# Designing a minibinder against a Paenibacillus Knr4/Smi1-like protein

An arginine on one helix of the target offers a binder both a positive charge and a long stem to pack against. The target is a Knr4/Smi1-like domain-containing protein from an unclassified Paenibacillus, possibly one domain of it, and the binder is a helical miniprotein of 66 residues. All structures and outcomes here are computed, and none has been tested by experiment.

Target sequence: MVTWTTDYDEADIENVKMVEERLAIHFPQDYLNYTIKYQGGYPSPSNIMVDGRGSIQFICLLTFLAFDEFDILEKYNSVKKHIPSGLVPFGLGEDEHLFCFDYRSGSKPSVSLCKSDSDSGIEEVHVCNSFSELICKFY

Starting binder: GLSIEEQKRAVDAWALGDDDPKYQKYTKEELAEMAAYILENDPELSKANRQWYQHTYERLQERIAQ

The predicted pose of the binder on its target:
């Protein structure tokens, strides 16, 4: 069982819609069911085993118009040139990793893990097929 | 002059790093003026969009000051 703790207020649905418009995407409903209530929040347990990377800690969900370092639009703008087109960050992982929705195959995104580093380039690995599957992977 | 909708597209393009050449011709000063104009002259601007243009104006002013 995964529990979520957040220091942020619940997301205003109007803010979610604005972010979707600016990114030209539709966030998956299973993610919205959690992130509206728990934006900026962290899970317990928080570890995810990722093939090719080992155990990675999920730090927190990104936020909707908090305009801080965890804001989805601010994070997207800061990493856009360093991640593949069609990926949208939704969560922060340890060691500068980003959990991203991968829209390259269509409107129902899978989940990928990205790390962008000016010295080593872009590293990306597939994690799972949905946010709901991601939740099942926490240990 | 530009319509308010064209100004929104230009400001959004800068804020989101859109490299389309038709939006890249504006200076940061011009974009800041557009953001301010949008805030003052769009009575139907939603709360979320008002927050967005207010924040984008602040980002533009910070970059202008550098």
């Amino acid at each position: 069982m995964v529990t979520w703790t957040t220091d942020y207020d619940e997301a205003d649905i109007e803010n979610v819609k604005m972010v979707e418009e600016r990114l030209a995407i539709h966030f998956p409903q299973d993610y919205l069911n959690y992130t509206i209530k728990y934006q900026g929040g962290y899970p317990s347990p928080s570890n995810i085993m990722v093939d090719g990377r080992g155990s990675i800690q999920f730090i927190c969900l990104l936020t909707f118009l908090a305009f801080d370092e965890f804001d989805i639009l601010e994070k997207y703008n800061s990493v856009k040139k360093h991640i593949p087109s069609g990926l949208v960050p939704f969560g922060l992982g340890e060691d500068e990793h980003l959990f991203c929705f991968d829209y390259r195959s269509g409107s129902k995104p899978s989940v990928s893990l990205c790390k962008s580093d000016s010295d080593s380039g872009i590293e990306e690995v597939h994690v799972c097929n949905s946010f709901s599957e991601l939740i099942c992977k926490f240990y | 002059g530009l319509s308010i909708e064209e100004q929104k597209r230009a400001v959004d393009a800068w804020a989101l790093g859109d490299d389309d050449p038709k939006y890249q011709k504006y200076t940061k000063e011009e974009l800041a003026e557009m953001a301010a104009y949008i805030l003052e002259n769009d009575p139907e601007l939603s709360k979320a969009n008002r927050q967005w243009y207010q924040h984008t104006y602040e980002r533009l002013q910070e970059r202008i000051a550098q």

That arginine is target Arg22. At the start, it forms a salt bridge with binder Asp12 on helix 1 and a hydrogen bond with binder Asn49 on helix 3, while binder Leu16 and Trp52 pack against it. Replacements always refer to the binder. Each variant is compared with the baseline, the best design so far, and its replacements are kept only if it improves on it.

## 1. Thr56→Val, Arg59→Glu

For the variant with Thr56→Val and Arg59→Glu, predicted binding shows a gain over the baseline. Binder position 56, on helix 3, has no steady contact before or after. Binder Arg59 grazed target Glu74 and Asn77, whereas Glu59 puts a like charge near target Glu74. These contacts do not explain the gain. Both replacements enter the baseline.

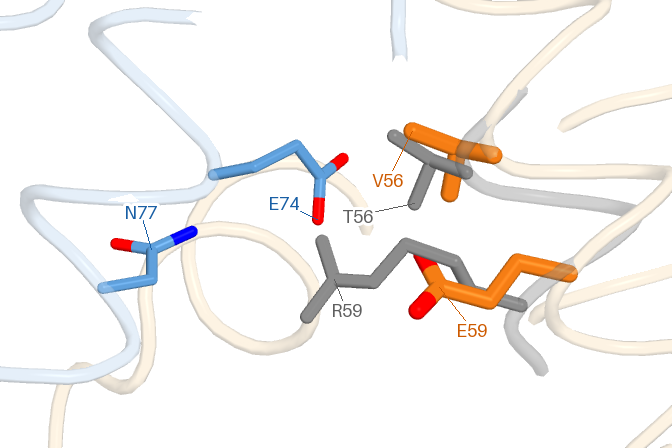
Arg59→Glu and Thr56→Val with target Glu74 and Asn77, showing old side chains in gray, new ones in orange and target residues in blue. Only one of the repeated predictions is pictured each time, with dashes for its possible hydrogen bonds; the description keeps to bonds found in a majority of the models.

## 2. Asp18→Ala, Ala48→Val, Asn49→Asp

With Asp18→Ala, Ala48→Val and Asn49→Asp, predicted engagement of the target wanes sharply, and the binder has no reliable placement. In the baseline, binder loop residue Asp18 brushes target Lys80, Ala48 nestles against target Glu14, Asn15 and Met18, and Asn49 hydrogen-bonds to target Arg22. A branched valine may crowd its neighbors, but the three effects cannot be separated.

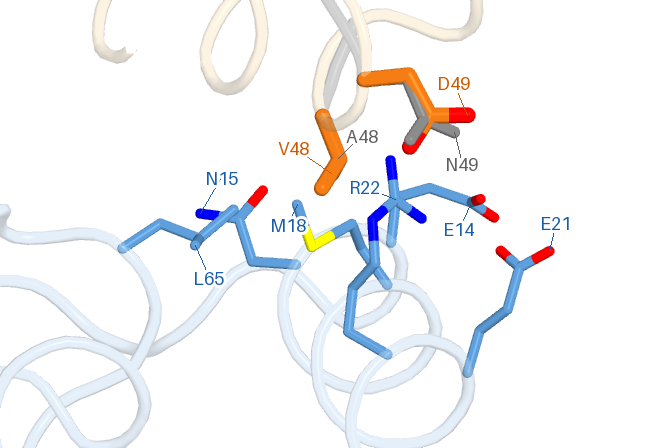
Ala48→Val and Asn49→Asp laid onto the baseline pose, near target Glu14, Asn15, Met18 and Arg22.

## 3. Leu16→Gln, Ala48→Phe, Glu59→His

With Leu16→Gln, Ala48→Phe and Glu59→His in place, the binder is predicted to underperform the baseline badly. No dependable pose emerges. Binder Leu16 normally rests on target Arg22 and Asn77, with a backbone hydrogen bond to target Lys80. Glutamine makes that packing position polar, and phenylalanine may be too bulky for the alanine's spot.

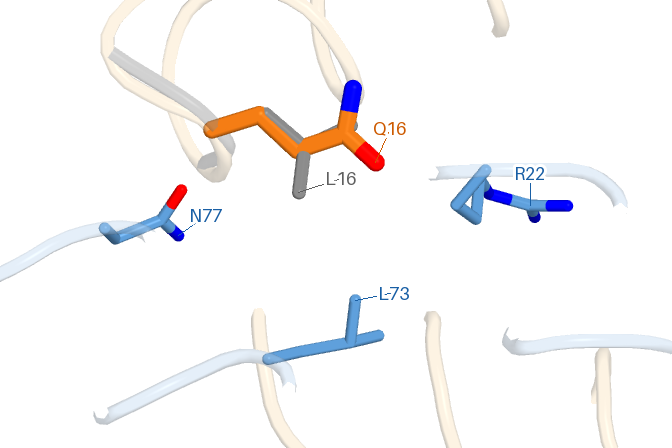
Leu16→Gln laid onto the baseline pose, beside target Arg22, Leu73 and Asn77.

## 4. Gln51→Trp, Glu59→Asp

This variant carries Gln51→Trp and Glu59→Asp. The predicted outcome is a large loss of affinity, with the binder's position unresolved. Binder Gln51 only skims target Asn15 and Phe67, and aspartate keeps the charge of Glu59 on a shorter side chain. Such light contacts give no clear reason for the loss.

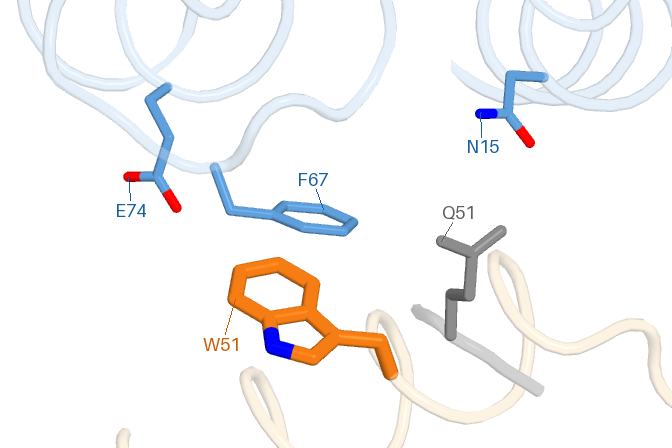
Gln51→Trp with target Asn15, Phe67 and Glu74.

## 5. Asn49→Ala, Glu59→Thr

With Asn49→Ala and Glu59→Thr, predicted engagement fades steeply, leaving no credible pose. Threonine removes a like charge near target Glu74, but alanine cannot supply the side-chain hydrogen bond to target Arg22. Losing that bond is the more plausible cause.

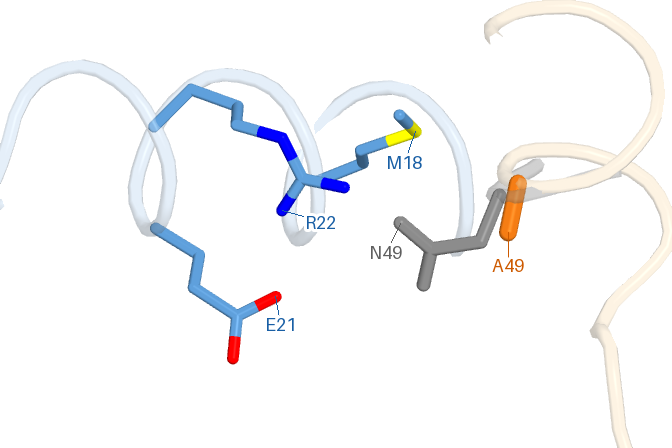
Asn49→Ala with target Met18, Glu21 and Arg22.

## 6. Gln51→Tyr, Tyr53→Gln

Modelled against the target, the variant with Gln51→Tyr and Tyr53→Gln shows a large loss in affinity and docks uncertainly. Binder Tyr53, on helix 3, hydrogen-bonds to target Arg22 in the baseline. Glutamine may not reach as far, though the new ring at binder position 51 could also be responsible.

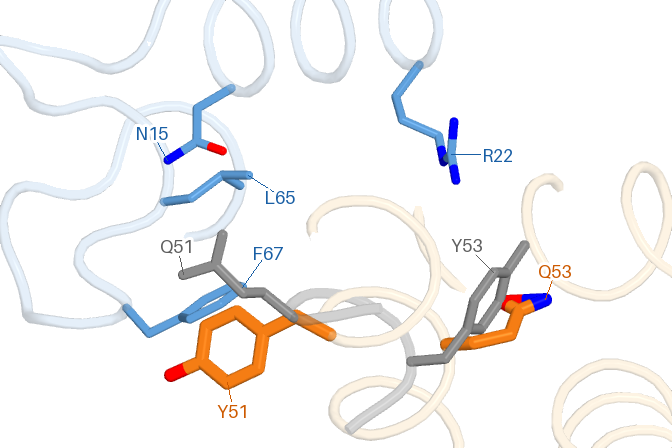
Gln51→Tyr and Tyr53→Gln with target Asn15, Arg22, Leu65 and Phe67.

## 7. Asp12→Arg, Ala15→Val, Asn49→His

For Asp12→Arg, Ala15→Val and Asn49→His together, predicted binding falls far below the baseline, with no settled pose. Reversing the charge at binder position 12 would turn the salt bridge with target Arg22 into repulsion. The variant also alters Asn49, another partner of that arginine, and enlarges binder Ala15, whose backbone hydrogen-bonds to target Asn77.

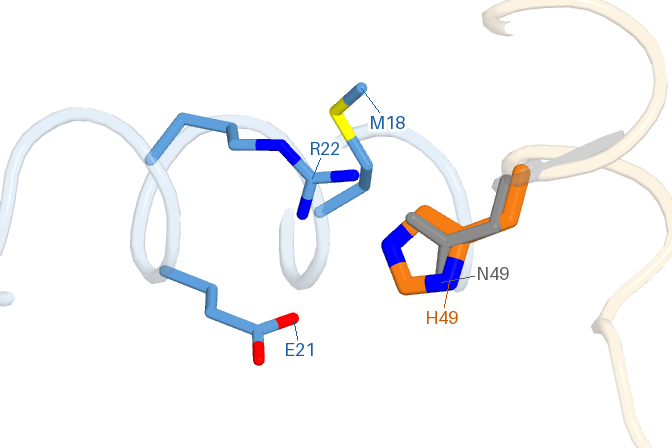
Asn49→His laid onto the baseline pose, near target Met18, Glu21 and Arg22.

## 8. Asp19→Ala, Asn49→Ser

With Asp19→Ala and Asn49→Ser, computed engagement weakens greatly and the placement becomes unreliable. Binder Asp19, in the loop after helix 1, forms a salt bridge with target Lys81 that alanine cannot make. Serine may also be too short to reach target Arg22.

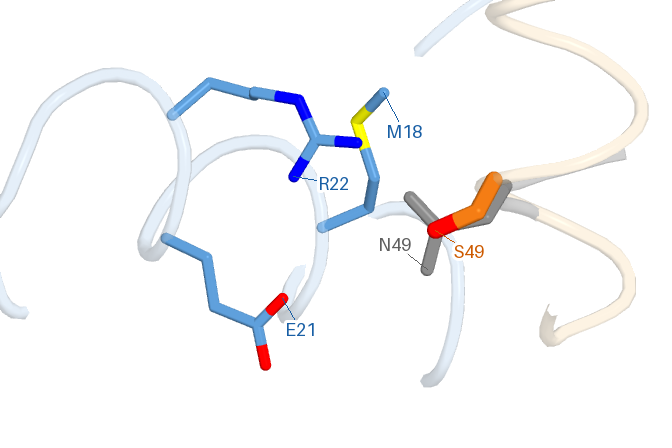
Asn49→Ser with target Met18, Glu21 and Arg22.

## 9. Leu16→Phe, Ala48→Lys, Glu59→Asp

Carrying Leu16→Phe, Ala48→Lys and Glu59→Asp, the binder is expected to underperform the baseline by a wide margin. It finds no convincing pose. Phenylalanine keeps binder position 16 hydrophobic, so a likelier culprit is the long, charged lysine where alanine sat against target Glu14, Asn15 and Met18.

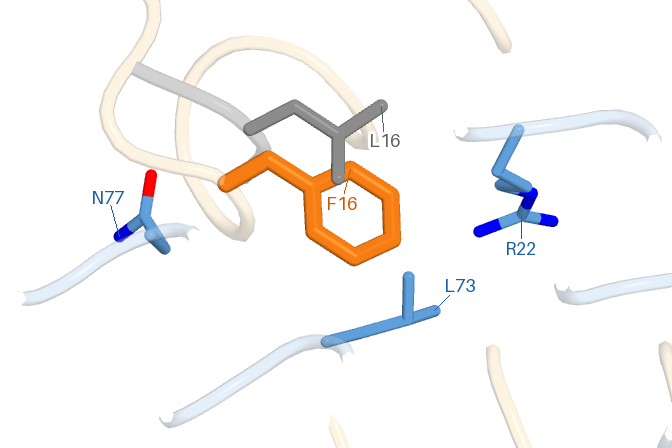
Leu16→Phe with target Arg22, Leu73 and Asn77.

## 10. Leu16→Phe, Gln51→Arg, Tyr53→Leu

The replacements here are Leu16→Phe, Gln51→Arg and Tyr53→Leu. The predicted outcome is a loss of affinity, although the binder still docks. Binder Phe16 keeps the leucine's contacts and adds target Leu73. Binder Arg51 lies against target Phe67 and hydrogen-bonds to the backbone of target Leu65, and binder His55 gains packing with target Glu74.

However, binder Leu53 loses the tyrosine's hydrogen bond to target Arg22, and binder Asp12 stops packing there. A looser hold on the arginine may outweigh the new contacts.

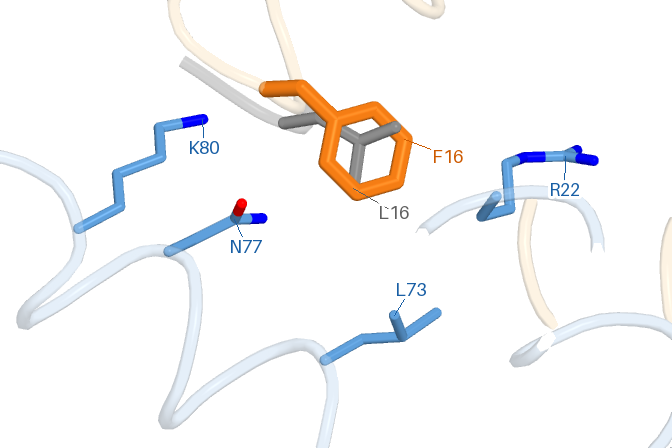
Leu16→Phe with target Arg22, Leu73, Asn77 and Lys80.

## 11. Asp12→Ser, Ala15→Leu

With Asp12→Ser and Ala15→Leu, modelled engagement drops heavily and no pose is trustworthy. Serine has no charge to pair with target Arg22. Leucine adds bulk where the binder's backbone approaches target Asn77, so either replacement could dislodge helix 1.

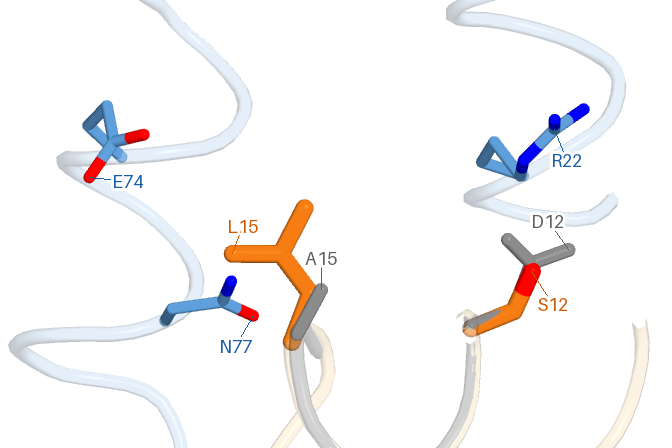
Asp12→Ser and Ala15→Leu laid onto the baseline pose, near target Arg22, Glu74 and Asn77.

## 12. Asp12→Leu, Asn49→His, Gln51→Glu

The variant with Asp12→Leu, Asn49→His and Gln51→Glu shows a large computed loss in affinity and cannot be placed reliably. Leucine could pack against target Arg22 but cannot form the salt bridge. The hydrogen bond from binder position 49 is also at risk, and Glu51 adds charge near target Phe67.

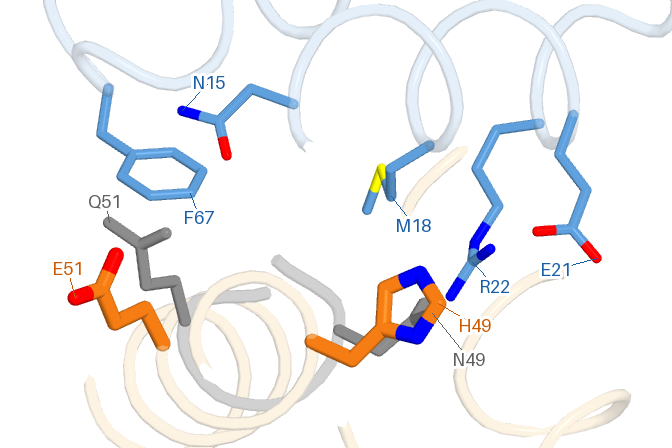
Asn49→His and Gln51→Glu laid onto the baseline pose, near target Asn15, Met18, Arg22 and Phe67.

## 13. Asp12→Gln, Ala48→Ser

For Asp12→Gln with Ala48→Ser, predicted binding is far poorer than the baseline, and the pose is uncertain. Serine adds only a hydroxyl near target Glu14, Asn15 and Met18. Glutamine is polar but neutral, so the missing salt bridge to target Arg22 is the likelier explanation.

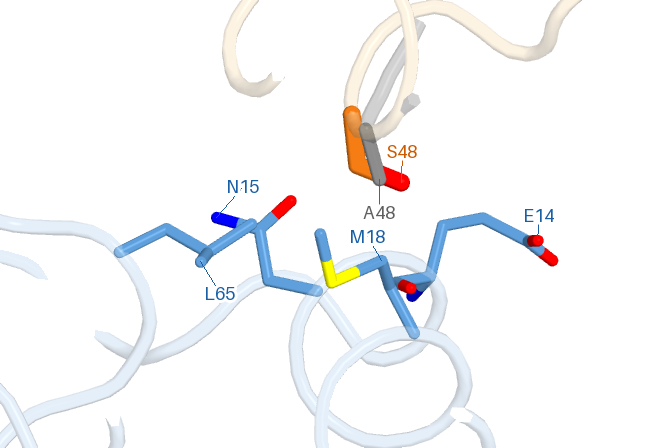
Ala48→Ser laid onto the baseline pose, near target Glu14, Asn15, Met18 and Leu65.

## 14. Asp19→Arg, Glu59→Arg

With Asp19→Arg and Glu59→Arg, expected engagement wanes drastically, without a dependable pose. Binder Arg59 merely restores the starting residue near target Glu74. Suspicion falls more on binder Arg19, which would repel target Lys81 where aspartate paired with it.

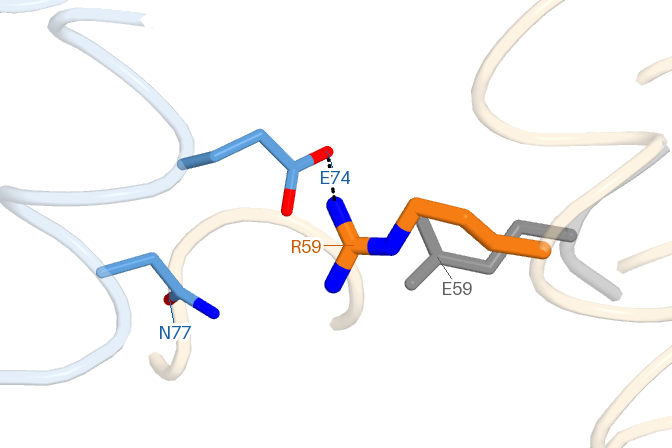
Glu59→Arg with target Glu74 and Asn77.

## 15. Gln51→Lys, His55→Lys, Arg63→Glu

With Gln51→Lys, His55→Lys and Arg63→Glu in place, the binder is predicted to fall well short of the baseline and lacks a clear placement. Binder His55 lies against target Phe67 and hydrogen-bonds to target Glu74, and lysine has no flat group to offer the ring. Binder Gln51 makes only light contact and Arg63 no steady one, but neither replacement can be excluded.

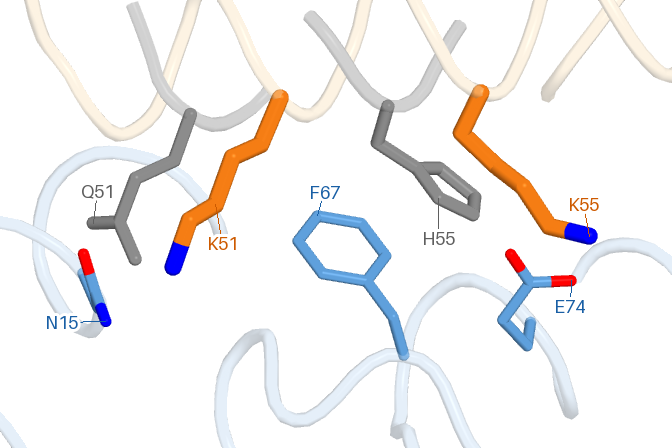
His55→Lys and Gln51→Lys with target Asn15, Phe67 and Glu74.

## 16. Asn49→Asp, His55→Tyr, Val56→Thr

This variant combines Asn49→Asp, His55→Tyr and Val56→Thr. The predicted outcome is a severe loss of affinity, with no firm pose. Aspartate might seem suited to target Arg22, and tyrosine to target Phe67, while threonine restores the starting residue. The contacts do not identify a cause, though Asn49→Asp also features in variant 2.

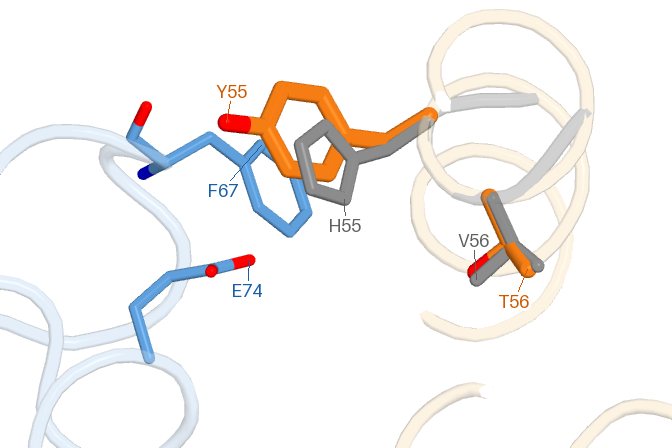
His55→Tyr and Val56→Thr laid onto the baseline pose, near target Phe67 and Glu74.

## 17. Ala15→Ser, Asp18→Ala

With Ala15→Ser and Asp18→Ala, predicted engagement fades markedly and docking becomes doubtful. Serine could in principle keep the backbone bond to target Asn77, and binder Asp18 only brushes target Lys80. The aspartate's charge or its effect on loop shape may matter more than that contact suggests.

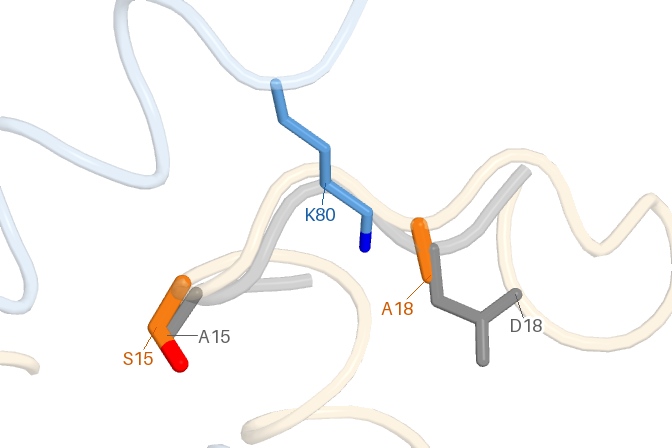
Ala15→Ser and Asp18→Ala with target Lys80.

## 18. Tyr53→Lys, Glu59→Asp

Modelled against the target, the variant with Tyr53→Lys and Glu59→Asp loses much of its affinity and has no reliable pose. Lysine swaps a hydrogen-bond partner of target Arg22 for a potentially repulsive charge. Glu59→Asp, near target Glu74, is shared with variants 4 and 9 and may contribute.

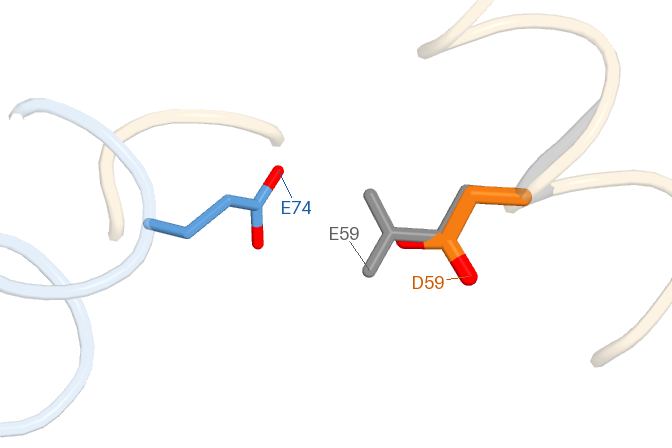
Glu59→Asp laid onto the baseline pose, beside target Glu74.

## 19. Asp12→Glu, Ala48→Ser, His55→Arg

For Asp12→Glu, Ala48→Ser and His55→Arg together, predicted binding shows a large gain over the baseline. The pose shifts. Binder Glu12 keeps the salt bridge and packing with target Arg22 and also reaches target Met18. Binder Ser48 trades the alanine's packing for hydrogen bonds to target Asp12 and Asn15. Binder Arg55 stays against target Phe67, without the histidine's bond to target Glu74.

Binder Arg9 now rests on target Arg22 despite their like charges, and binder Leu16 moves from that arginine to target Leu73. The backbone bonds from binder Ala15 to target Asn77 and from binder Leu16 to target Lys80 disappear.

The contrast with variant 13, which also has Ser48, suggests that the charge at binder position 12 matters, but Arg55 differs too. All three replacements are kept.

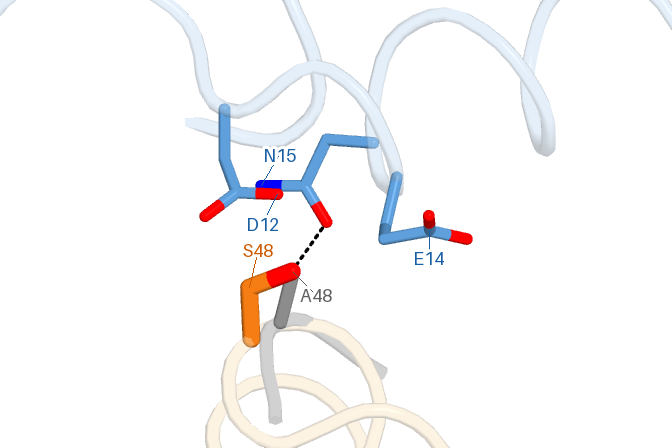
Ala48→Ser with target Asp12, Glu14 and Asn15, the old binder laid onto the new pose.

## What the predictions favor

Variant 19 is the best design, with a confidently modelled interface and predicted binding far better than at the start. It carries Asp12→Glu, Ala48→Ser, His55→Arg, Thr56→Val and Arg59→Glu.

Final binder: GLSIEEQKRAVEAWALGDDDPKYQKYTKEELAEMAAYILENDPELSKSNRQWYQRVYEELQERIAQ

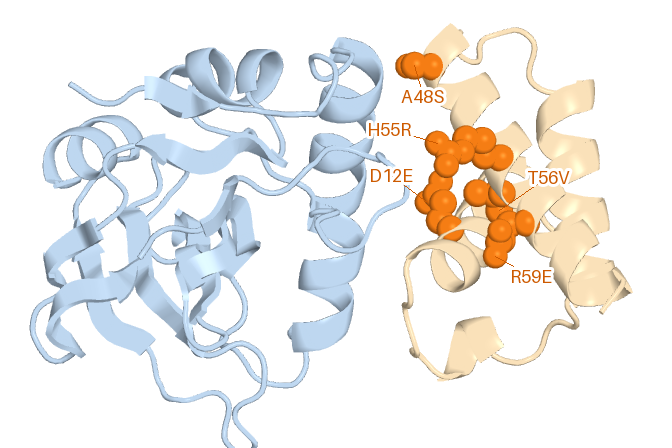
The final complex, with the target pale blue, the binder pale orange and side chains that differ from the start as orange spheres.

The predictions favor acidic side chains opposite the target's basic ones: binder Glu12 with target Arg22, Asp18 with target Lys80, and Asp19 with target Lys81. They favor hydrophobic packing from binder Leu16 and Trp52 against the patch formed by target Met18, Leu65, Leu73 and Phe67, with binder Arg55 and Val56 also covering the phenylalanine. Near target Asp12 and Asn15, they favor a small hydrogen-bonding residue at binder position 48, next to binder Asn49, which bonds to target Asn15 in the final pose.

The changes to avoid are removing or reversing those acidic charges, adding bulk at binder position 48, and replacing binder Ala15, Asn49, Gln51 or Tyr53. Every variant doing so is predicted to bind worse, although each carries other replacements, so these cautions are inferences.